# Fitting a Nanobody to the BrnT Toxin

How does a binder grip a surface that mixes charge, grease and exposed backbone? This site on a bacterial BrnT family toxin sets acidic side chains among aromatic and aliphatic ones, across strands, loops and helices. A binder must cover the nonpolar parts while compensating polar groups for the water they lose.

Target sequence: MASEFTWSEFTWDERKAASNLRRHGVAFETATKAFRDPFAVEQIDDREAYGEERINMLGMCDGVILFVTYTERGEEIRLISARRAERHEREHYFRENSS

Starting nanobody sequence: QVQLVESGGALVQPGGSLRLSCAASGFPISRTNQRWYRQAPGKEREWVAAIKAIGRFKTYEDSVKGRFTISRDDARNTVYLQMNSLKPEDTAVYYCAAKRIRRFWEPSPDEGDQHWGQGTQVTVSS

Here is the predicted structure of the unmutated complex.
């Protein structure tokens, strides 16, 4: 398990992490596990002026597909939000991985 | 035109090492997720290793952990698989695959965004 990880540091705003846990039931520490999914499906979200590209990821975490939003800052990954995937997102995940 | 070309497959003795290359043309690998797969005679194709677009998240199938290393060189538009401590059971045709990351506003078509190379043969035998 541990030998599967690349060496990246995760960062986040602690107030956003607490709010995310209350609203979605997903701790950001737990959400980092979705980055281990070799079959994760990602989209680049550069709509509007976010100031930087955001990436949306559908990634498997302990048997549950999460929808995680993050940005890259050099070698660090900054988590923005994480929630369980909705049905159409889970269907998308499996469709993208069926070929 | 989009193309992936693998190279570096060879016959090697057990315990030996090989470095496979996957050169991409027609698209930048910096915006793709790359994977190595292998297929042994009479077996299904299996995933071996993956590297995400950011270059920092690498994952491996259990039987190759600690022996194989995936990496990429964005300047050369090439993905590598360094294979050490090779065993007879590593004998297979190795394929690289790349899948581009779509932008959010693009239609979500299920057309073939994944590209495959032709494969390179690795044989591990005395």
């Amino acid at each position: 398990m541990a030998s599967e990880f690349t060496w990246s540091e995760f960062t986040w705003d602690e107030r956003k992490a607490a709010s995310n846990l209350r609203r979605h039931g997903v701790a950001f520490e737990t959400a980092t596990k979705a980055f281990r999914d070799p079959f994760a499906v990602e989209q680049i979200d550069d709509r509007e002026a976010y100031g930087e590209e955001r990436i949306n990821m559908l990634g498997m975490c302990d048997g549950v597909i999460l929808f995680v939003t993050y940005t890259e800052r050099g070698e660090e990954i900054r988590l923005i939000s994480a929630r369980r995937a909705e049905r159409h997102e889970r269907e998308h995940y499996f469709r993208e991985n069926s070929s | 035109q989009v193309q992936l070309v693998e190279s570096g497959g060879a016959l090697v003795q057990p315990g030996g090492s090989l470095r496979l290359s996957c050169a991409a043309s027609g698209f930048p690998i910096s915006r793709t997720n790359q994977r190595w797969y292998r297929q042994a005679p009479g077996k299904e194709r299996e995933w071996v290793a993956a590297i995400k677009a950011i270059g920092r998240f690498k994952t491996y199938e259990d039987s190759v952990k600690g022996r194989f290393t995936i990496s990429r060189d964005d300047a050369r538009n090439t993905v590598y698989l360094q294979m050490n401590s090779l065993k007879p059971e590593d004998t297979a045709v190795y394929y690289c695959a790349a899948k581009r990351i779509r932008r959010f506003w693009e239609p979500s078509p299920d057309e073939g965004d994944q590209h495959w190379g032709q494969g390179t043969q690795v044989t591990v035998s005395s």

All structures and shifts in binding described here are computed, and none has been checked by measurement. Each variant is made from the parent sequence, meaning the best design so far. Residues are numbered sequentially along each chain, not by an antibody scheme, and CDR1, CDR2 and CDR3 are the nanobody's binding loops.

## 1. N33H and F57H

Do N33H and F57H make this nanobody a better binder? No, they are predicted to make it a worse one.

In the parent sequence, N33 in CDR1 hydrogen-bonds to target E42, and F57 in CDR2 rests against target F10, F35 and I77. Histidine may be too bulky for the first site or too polar for the second, but the variant cannot be placed reliably on the target.

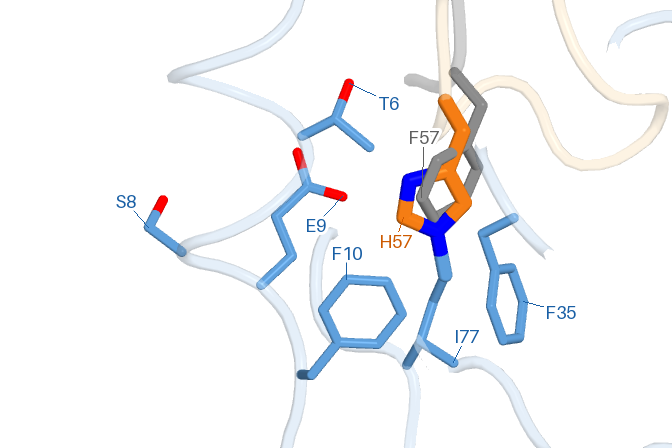
Binder change F57H near target F10, F35 and I77, with the old side chain gray, the new one orange and target residues blue. Each close-up shows one of several predicted models, with close polar atoms joined by dashes; the discussion ignores those that don't recur across predictions.

## 2. F104Y

True or false: would F104Y boost predicted affinity? False; it stays about level, and the parent sequence stands.

Binder F104 in CDR3 forms a backbone hydrogen bond with target I44 and lies against target D45 and R47. Tyrosine keeps the aromatic ring and could plausibly do the same, though its placement is uncertain.

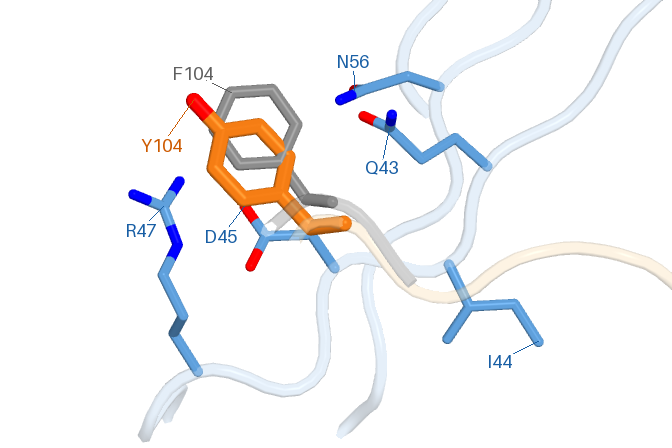
Binder change F104Y near target I44, D45 and R47.

## 3. R31F and R56D

True or false: would R31F with R56D cost some binding? True, binding is predicted to fall.

Binder R31 in CDR1 and R56 in CDR2 form salt bridges with target E53 and E75, respectively. Both positive charges disappear, and aspartate may repel the nearby glutamate. No dependable structure emerges to support that reading.

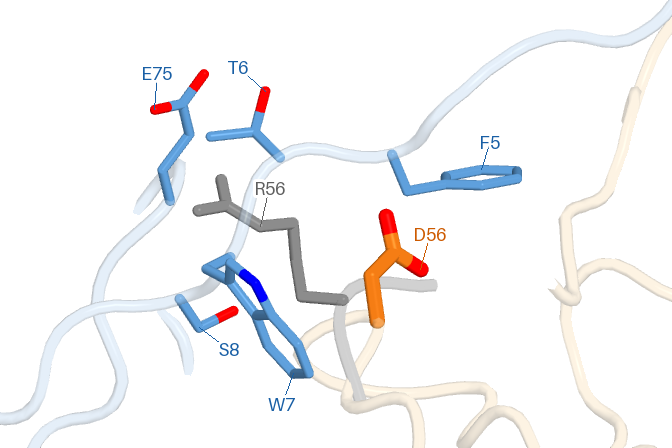
Binder change R56D near target F5, W7 and E75.

## 4. K99Q and D113G

How does the variant with K99Q and D113G stack up against the parent sequence? It comes out ahead in predicted binding.

Both changes lie in CDR3. Binder Q99 keeps lysine's hydrogen bond to the backbone of target E96 but gives up the salt bridge to that residue. Binder G113 grazes target E96, whereas D113 has no stable contact. Binder R103 also loses its salt bridge to target E53.

These contacts do not explain the gain, although removing an acid near an acidic surface might help. Both changes carry forward.

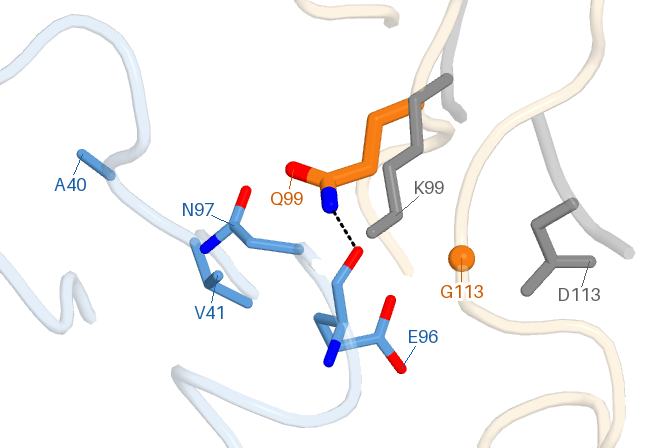
Binder changes K99Q and D113G near target E96 and N97.

## 5. Q99T and I101K

What is the binding outcome of Q99T with I101K? Predicted binding is severely impaired.

In the parent sequence, Q99 bonds to the backbone of target E96, and I101 lies along target strand residues E42, Q43 and I44. Threonine may be too short for that bond, and lysine may fit the strand poorly. The new contacts cannot be assigned with confidence.

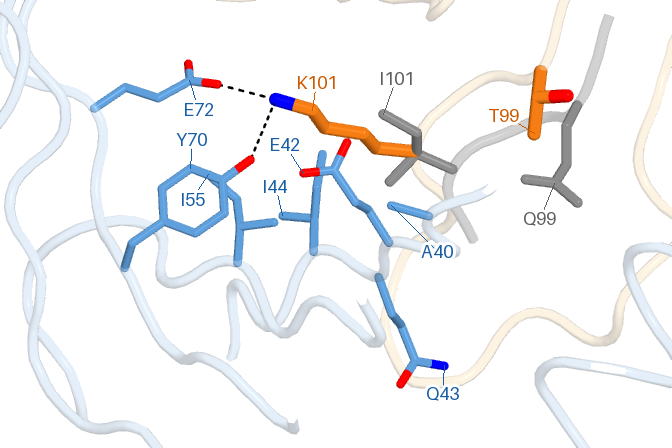
Binder changes Q99T and I101K near target E42, Q43 and I44.

## 6. N33K and A50I

Would dropping N33K with A50I mean missing a better binder? No, computed binding declines sharply.

Binder N33 bonds to target E42, while the small A50 in CDR2 sits against target P38. Lysine near glutamate looks attractive on paper, but both replacements are larger and may crowd the interface. Without a trustworthy model of the complex, this remains conjecture.

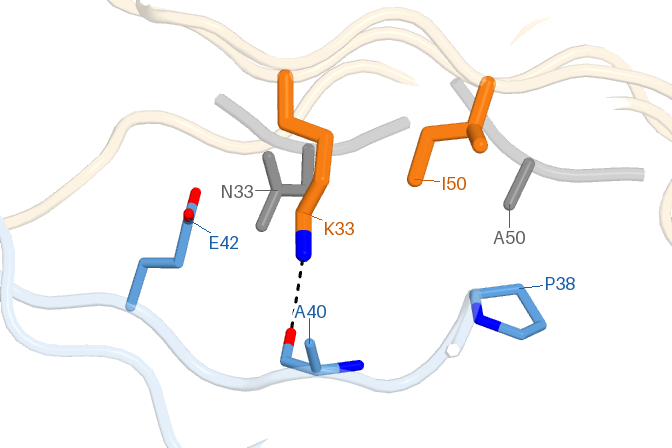
Binder changes N33K and A50I near target P38, A40 and E42.

## 7. R31Y and F104D

Do R31Y and F104D make a better binder? No, the prediction is for a worse one.

Binder Y31 still touches target I44 but lacks arginine's salt bridge to target E53. Binder D104 only brushes target Q43, losing phenylalanine's packing and its backbone bond to target I44. The nanobody shifts, bringing its R35 against target P38 and its W105 against target V41 and Q43, apparently without making up the loss.

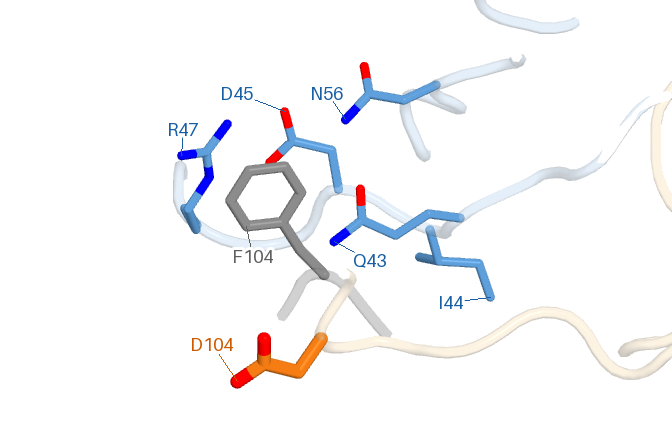
Binder change F104D near target Q43, I44, D45 and R47.

## 8. R103S

True or false: would R103S boost affinity for the target? True, predicted affinity rises greatly, and the change joins the parent sequence.

Binder position 103 trades a salt bridge with target D46 for a hydrogen bond. The backbone of binder F104 now also bonds to that aspartate, and binder W105 bonds to its backbone, although binder I101 loses contact with target I44. The small serine probably lets CDR3 settle against this target loop in a way that arginine prevents.

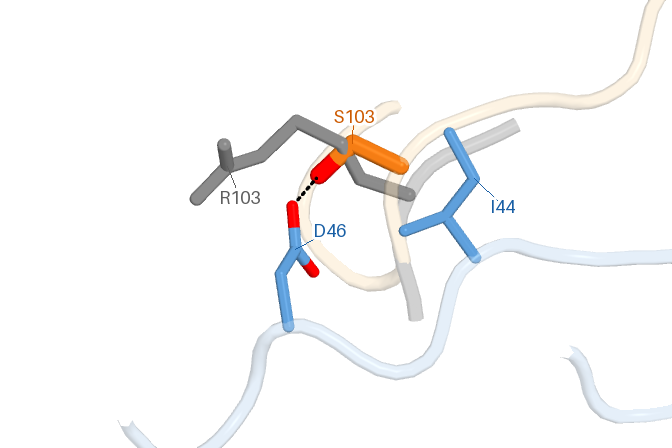
Binder change R103S near target I44 and D46.

## 9. I101V and R102Y

True or false: would I101V with R102Y cost some binding? True, and the predicted loss is large.

Binder V101 touches target E42 and I44 instead of E42 and Q43. Binder Y102 keeps the backbone bond to target I44 but loses arginine's salt bridge to target E96. Binder S103 and F104 lose their bonds to target D46, and binder N33 switches from target E42 to the backbone of target A40. Either change could be responsible.

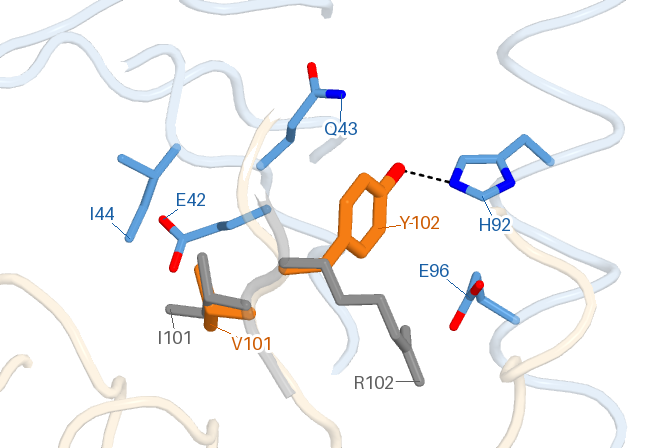
Binder changes I101V and R102Y near target E42, I44 and E96.

## 10. R102Y

How does R102Y alone compare with the parent sequence? It falls far behind in predicted binding.

Again the backbone bond to target I44 survives and the salt bridge to target E96 goes. Binder R31 gains contact with target I44, while binder framework residue Y37 parts from target F39. R102Y is thus enough for a large setback, probably because this acidic spot on the target helix favors a positive partner.

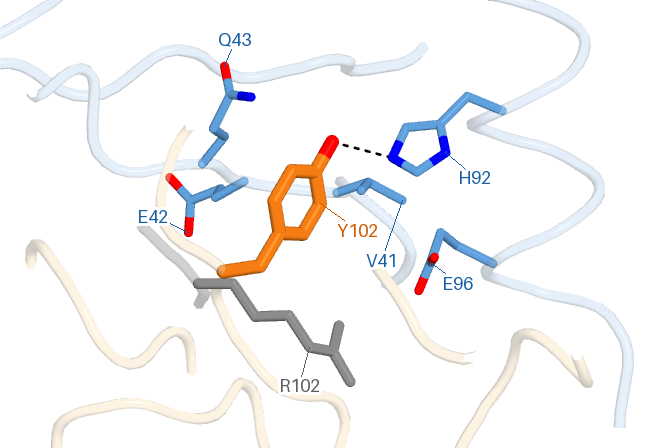
Binder change R102Y near target Q43, H92 and E96.

## 11. F57V and R100Y

What happens to binding with F57V and R100Y? It is predicted to be much weaker.

Binder F57 reaches target F5, F10, F35 and I77, of which valine retains only F5. Binder position 100 stays peripheral, skimming target E96 instead of E42. New contacts form with target A2, R95 and N97, but binder R31 loses its salt bridge, and binder S103 and F104 release target D46. Both thinner nonpolar packing and these distant losses may contribute.

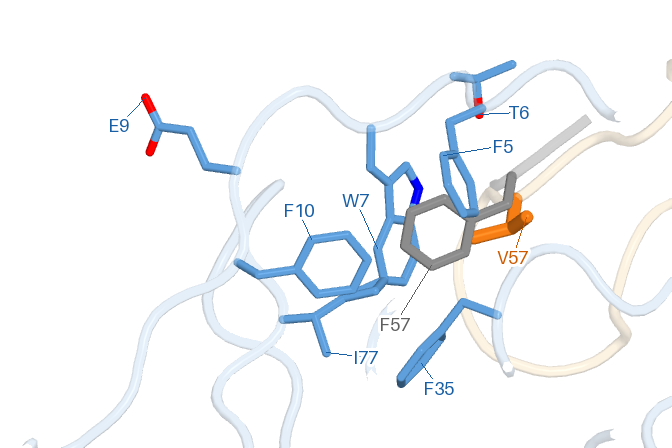
Binder change F57V near target F5, F10, F35 and I77.

## 12. R31L and R35V

Would leaving out R31L with R35V mean overlooking a better binder? No, expected binding drops steeply.

In CDR1 of the parent sequence, R31 pairs with target E53, while R35 bonds to the backbone of target P38 and A40 and leans on target F39. Leucine and valine side chains cannot make those polar interactions, a plausible cause, though the variant's binding geometry is unresolved.

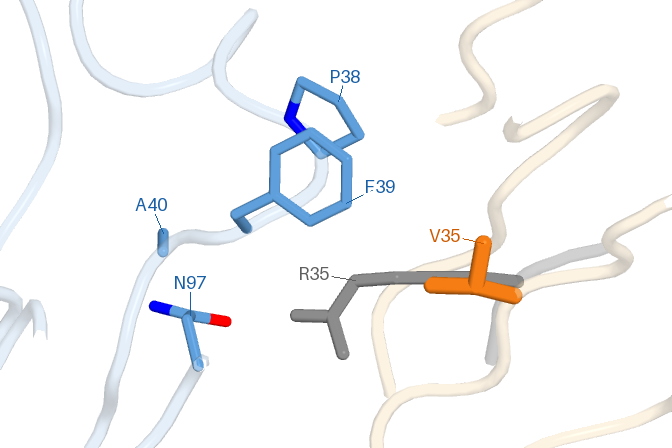
Binder change R35V near target P38, F39 and A40.

## 13. R35Y

Does R35Y make the nanobody a better binder? No, a far worse one, by prediction.

No reliable arrangement of the complex emerges, but this change isolates binder position 35. Tyrosine offers a ring for target F39, yet probably cannot reproduce the way arginine donates hydrogen bonds to the target backbone at P38 and A40.

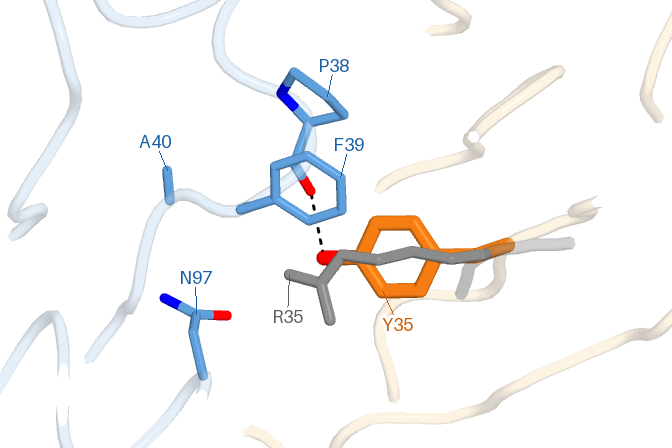
Binder change R35Y near target P38, F39 and A40.

## 14. R31H and F104W

True or false: would R31H with F104W raise affinity? False; modelled affinity goes down a long way.

Binder H31 has no lasting contact, so the salt bridge to target E53 is gone. Binder W104 preserves phenylalanine's contacts with target Q43, I44, D46 and R47. This points toward the lost salt bridge, although a cost from the larger ring cannot be excluded.

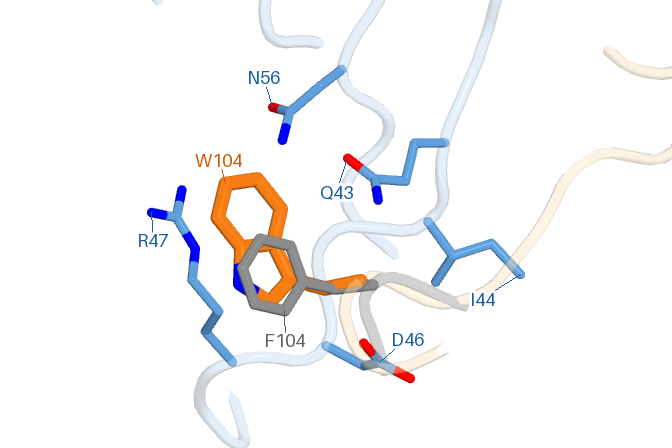
Binder change F104W near target Q43, I44, D46 and R47.

## 15. T59V and S108W

True or false: would T59V with S108W sacrifice some binding? True, the prediction shows a loss.

In CDR2, T59 rests on target R36, whereas valine only grazes target F35 and R36. In CDR3, W108 turns serine's marginal contact into packing against target V41, Q43, H92 and E96. Binder Q99 and I101 gain contacts too. The added contacts leave the decline unexplained, so a fuller interface is no guarantee of progress.

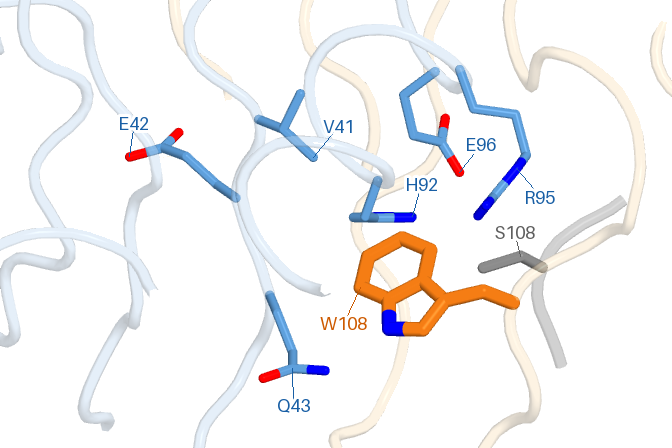
Binder change S108W near target V41, Q43, H92 and E96.

## 16. G55T and F57I

Where does the variant with G55T and F57I stand against the parent sequence? It is ahead on computed binding, and both changes carry forward.

Binder G55 scarcely reaches target E72 and I77, but threonine nestles against target F35, Y70 and I77. Binder I57 keeps only target F35 from phenylalanine's partners. Binder K52 exchanges its salt bridge with target E42 for bonds to the backbone of target F35 and D37, and binder I101 regains target I44. CDR2 seems to share out its nonpolar packing differently, though neither change can be credited alone.

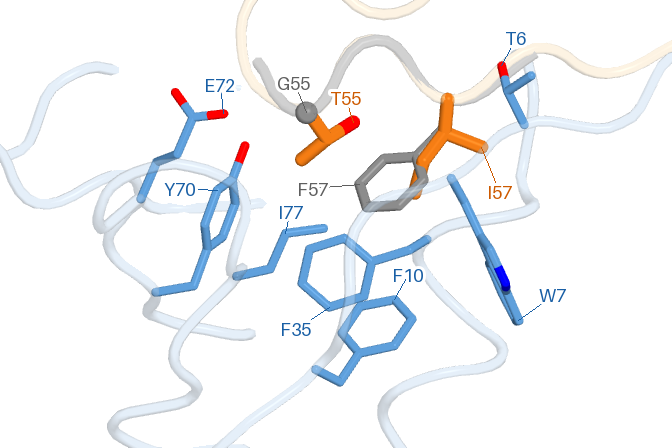
Binder changes G55T and F57I near target F10, F35, Y70 and I77.

## 17. I54L

How does I54L affect binding? Predicted binding is impaired.

In CDR2, I54 fits against target I55, Y70 and E72. Leucine retains only target I55, although the backbone of binder T55 gains a bond to target E72. Since the two side chains are equal in size, the position of the branch probably matters here.

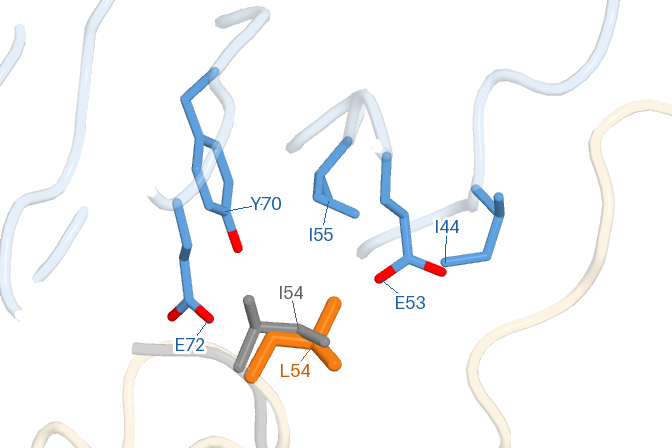
Binder change I54L near target I55, Y70 and E72.

## 18. S103D and F104A

Would setting aside S103D with F104A mean missing a better binder? No, binding is expected to decline.

Binder D103 and A104 make only glancing contacts around target Q43 and I44. The bonds from these positions to target I44 and D46 vanish, along with the ring's packing and the bond from binder W105 to target D46. Repulsion between aspartates and removal of the ring are both plausible causes.

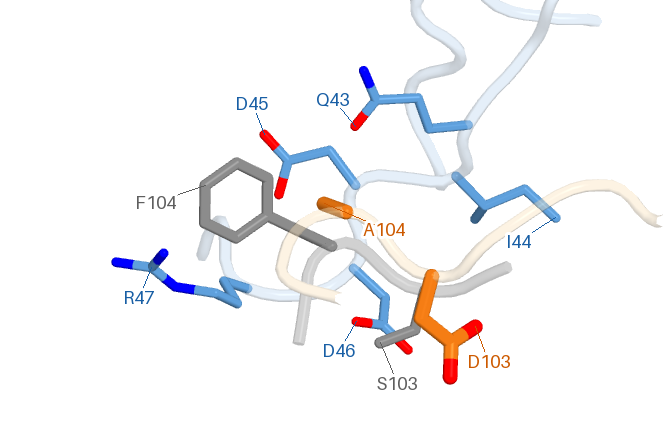
Binder changes S103D and F104A near target I44, D46 and R47.

## What this target wants from a binder

The best design is variant 16, which carries G55T, F57I, K99Q, R103S and D113G. It is predicted to bind far better than the starting nanobody, and its interface is modelled with confidence.

Final sequence: QVQLVESGGALVQPGGSLRLSCAASGFPISRTNQRWYRQAPGKEREWVAAIKAITRIKTYEDSVKGRFTISRDDARNTVYLQMNSLKPEDTAVYYCAAQRIRSFWEPSPDEGGQHWGQGTQVTVSS

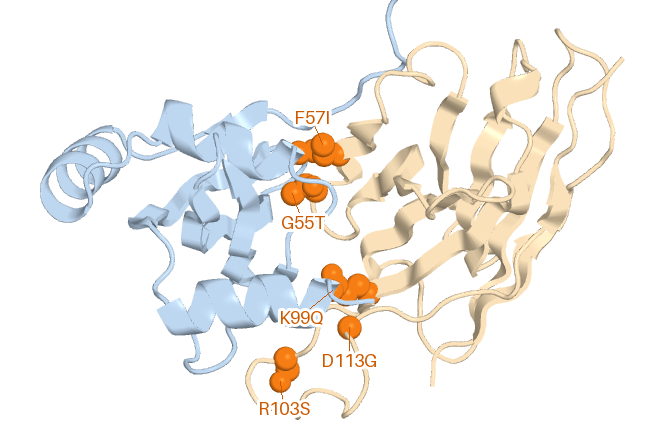
The whole final complex, with the target pale blue, the binder pale orange and side chains that differ from the start as orange spheres.

In CDR3, the predictions favor close hydrogen bonding along the target from I44 to D46. Binder R102 and F104 pair with the backbone of target I44, and a small polar serine at binder position 103 does much better than arginine. An aromatic ring appears to suit binder position 104, where tyrosine is tolerated.

Positive charge is favored at particular places: binder R102 beside target E96, and binder R35 at the backbone of target P38. Binder R31 opposite target E53 probably belongs with them, although it is never changed alone. The binder's neutral Q99 and G113, favored as a pair, bond to the backbone of target E96.

In CDR2, the predictions favor branched side chains over the target patch formed by F35, I55, Y70 and I77: isoleucine rather than leucine at binder position 54, and T55 together with I57. Binder Y37, W47 and A50 cover the target loop at P38 and F39.

The clearest changes to avoid are tyrosines in place of binder R35 or R102. Paired changes also argue, less directly, against acids at binder positions 56, 103 and 104, lysine at 101, and larger side chains at 33 and 50. Overall, the predictions favor shape and well-placed hydrogen bonds over simply adding charge or bulk.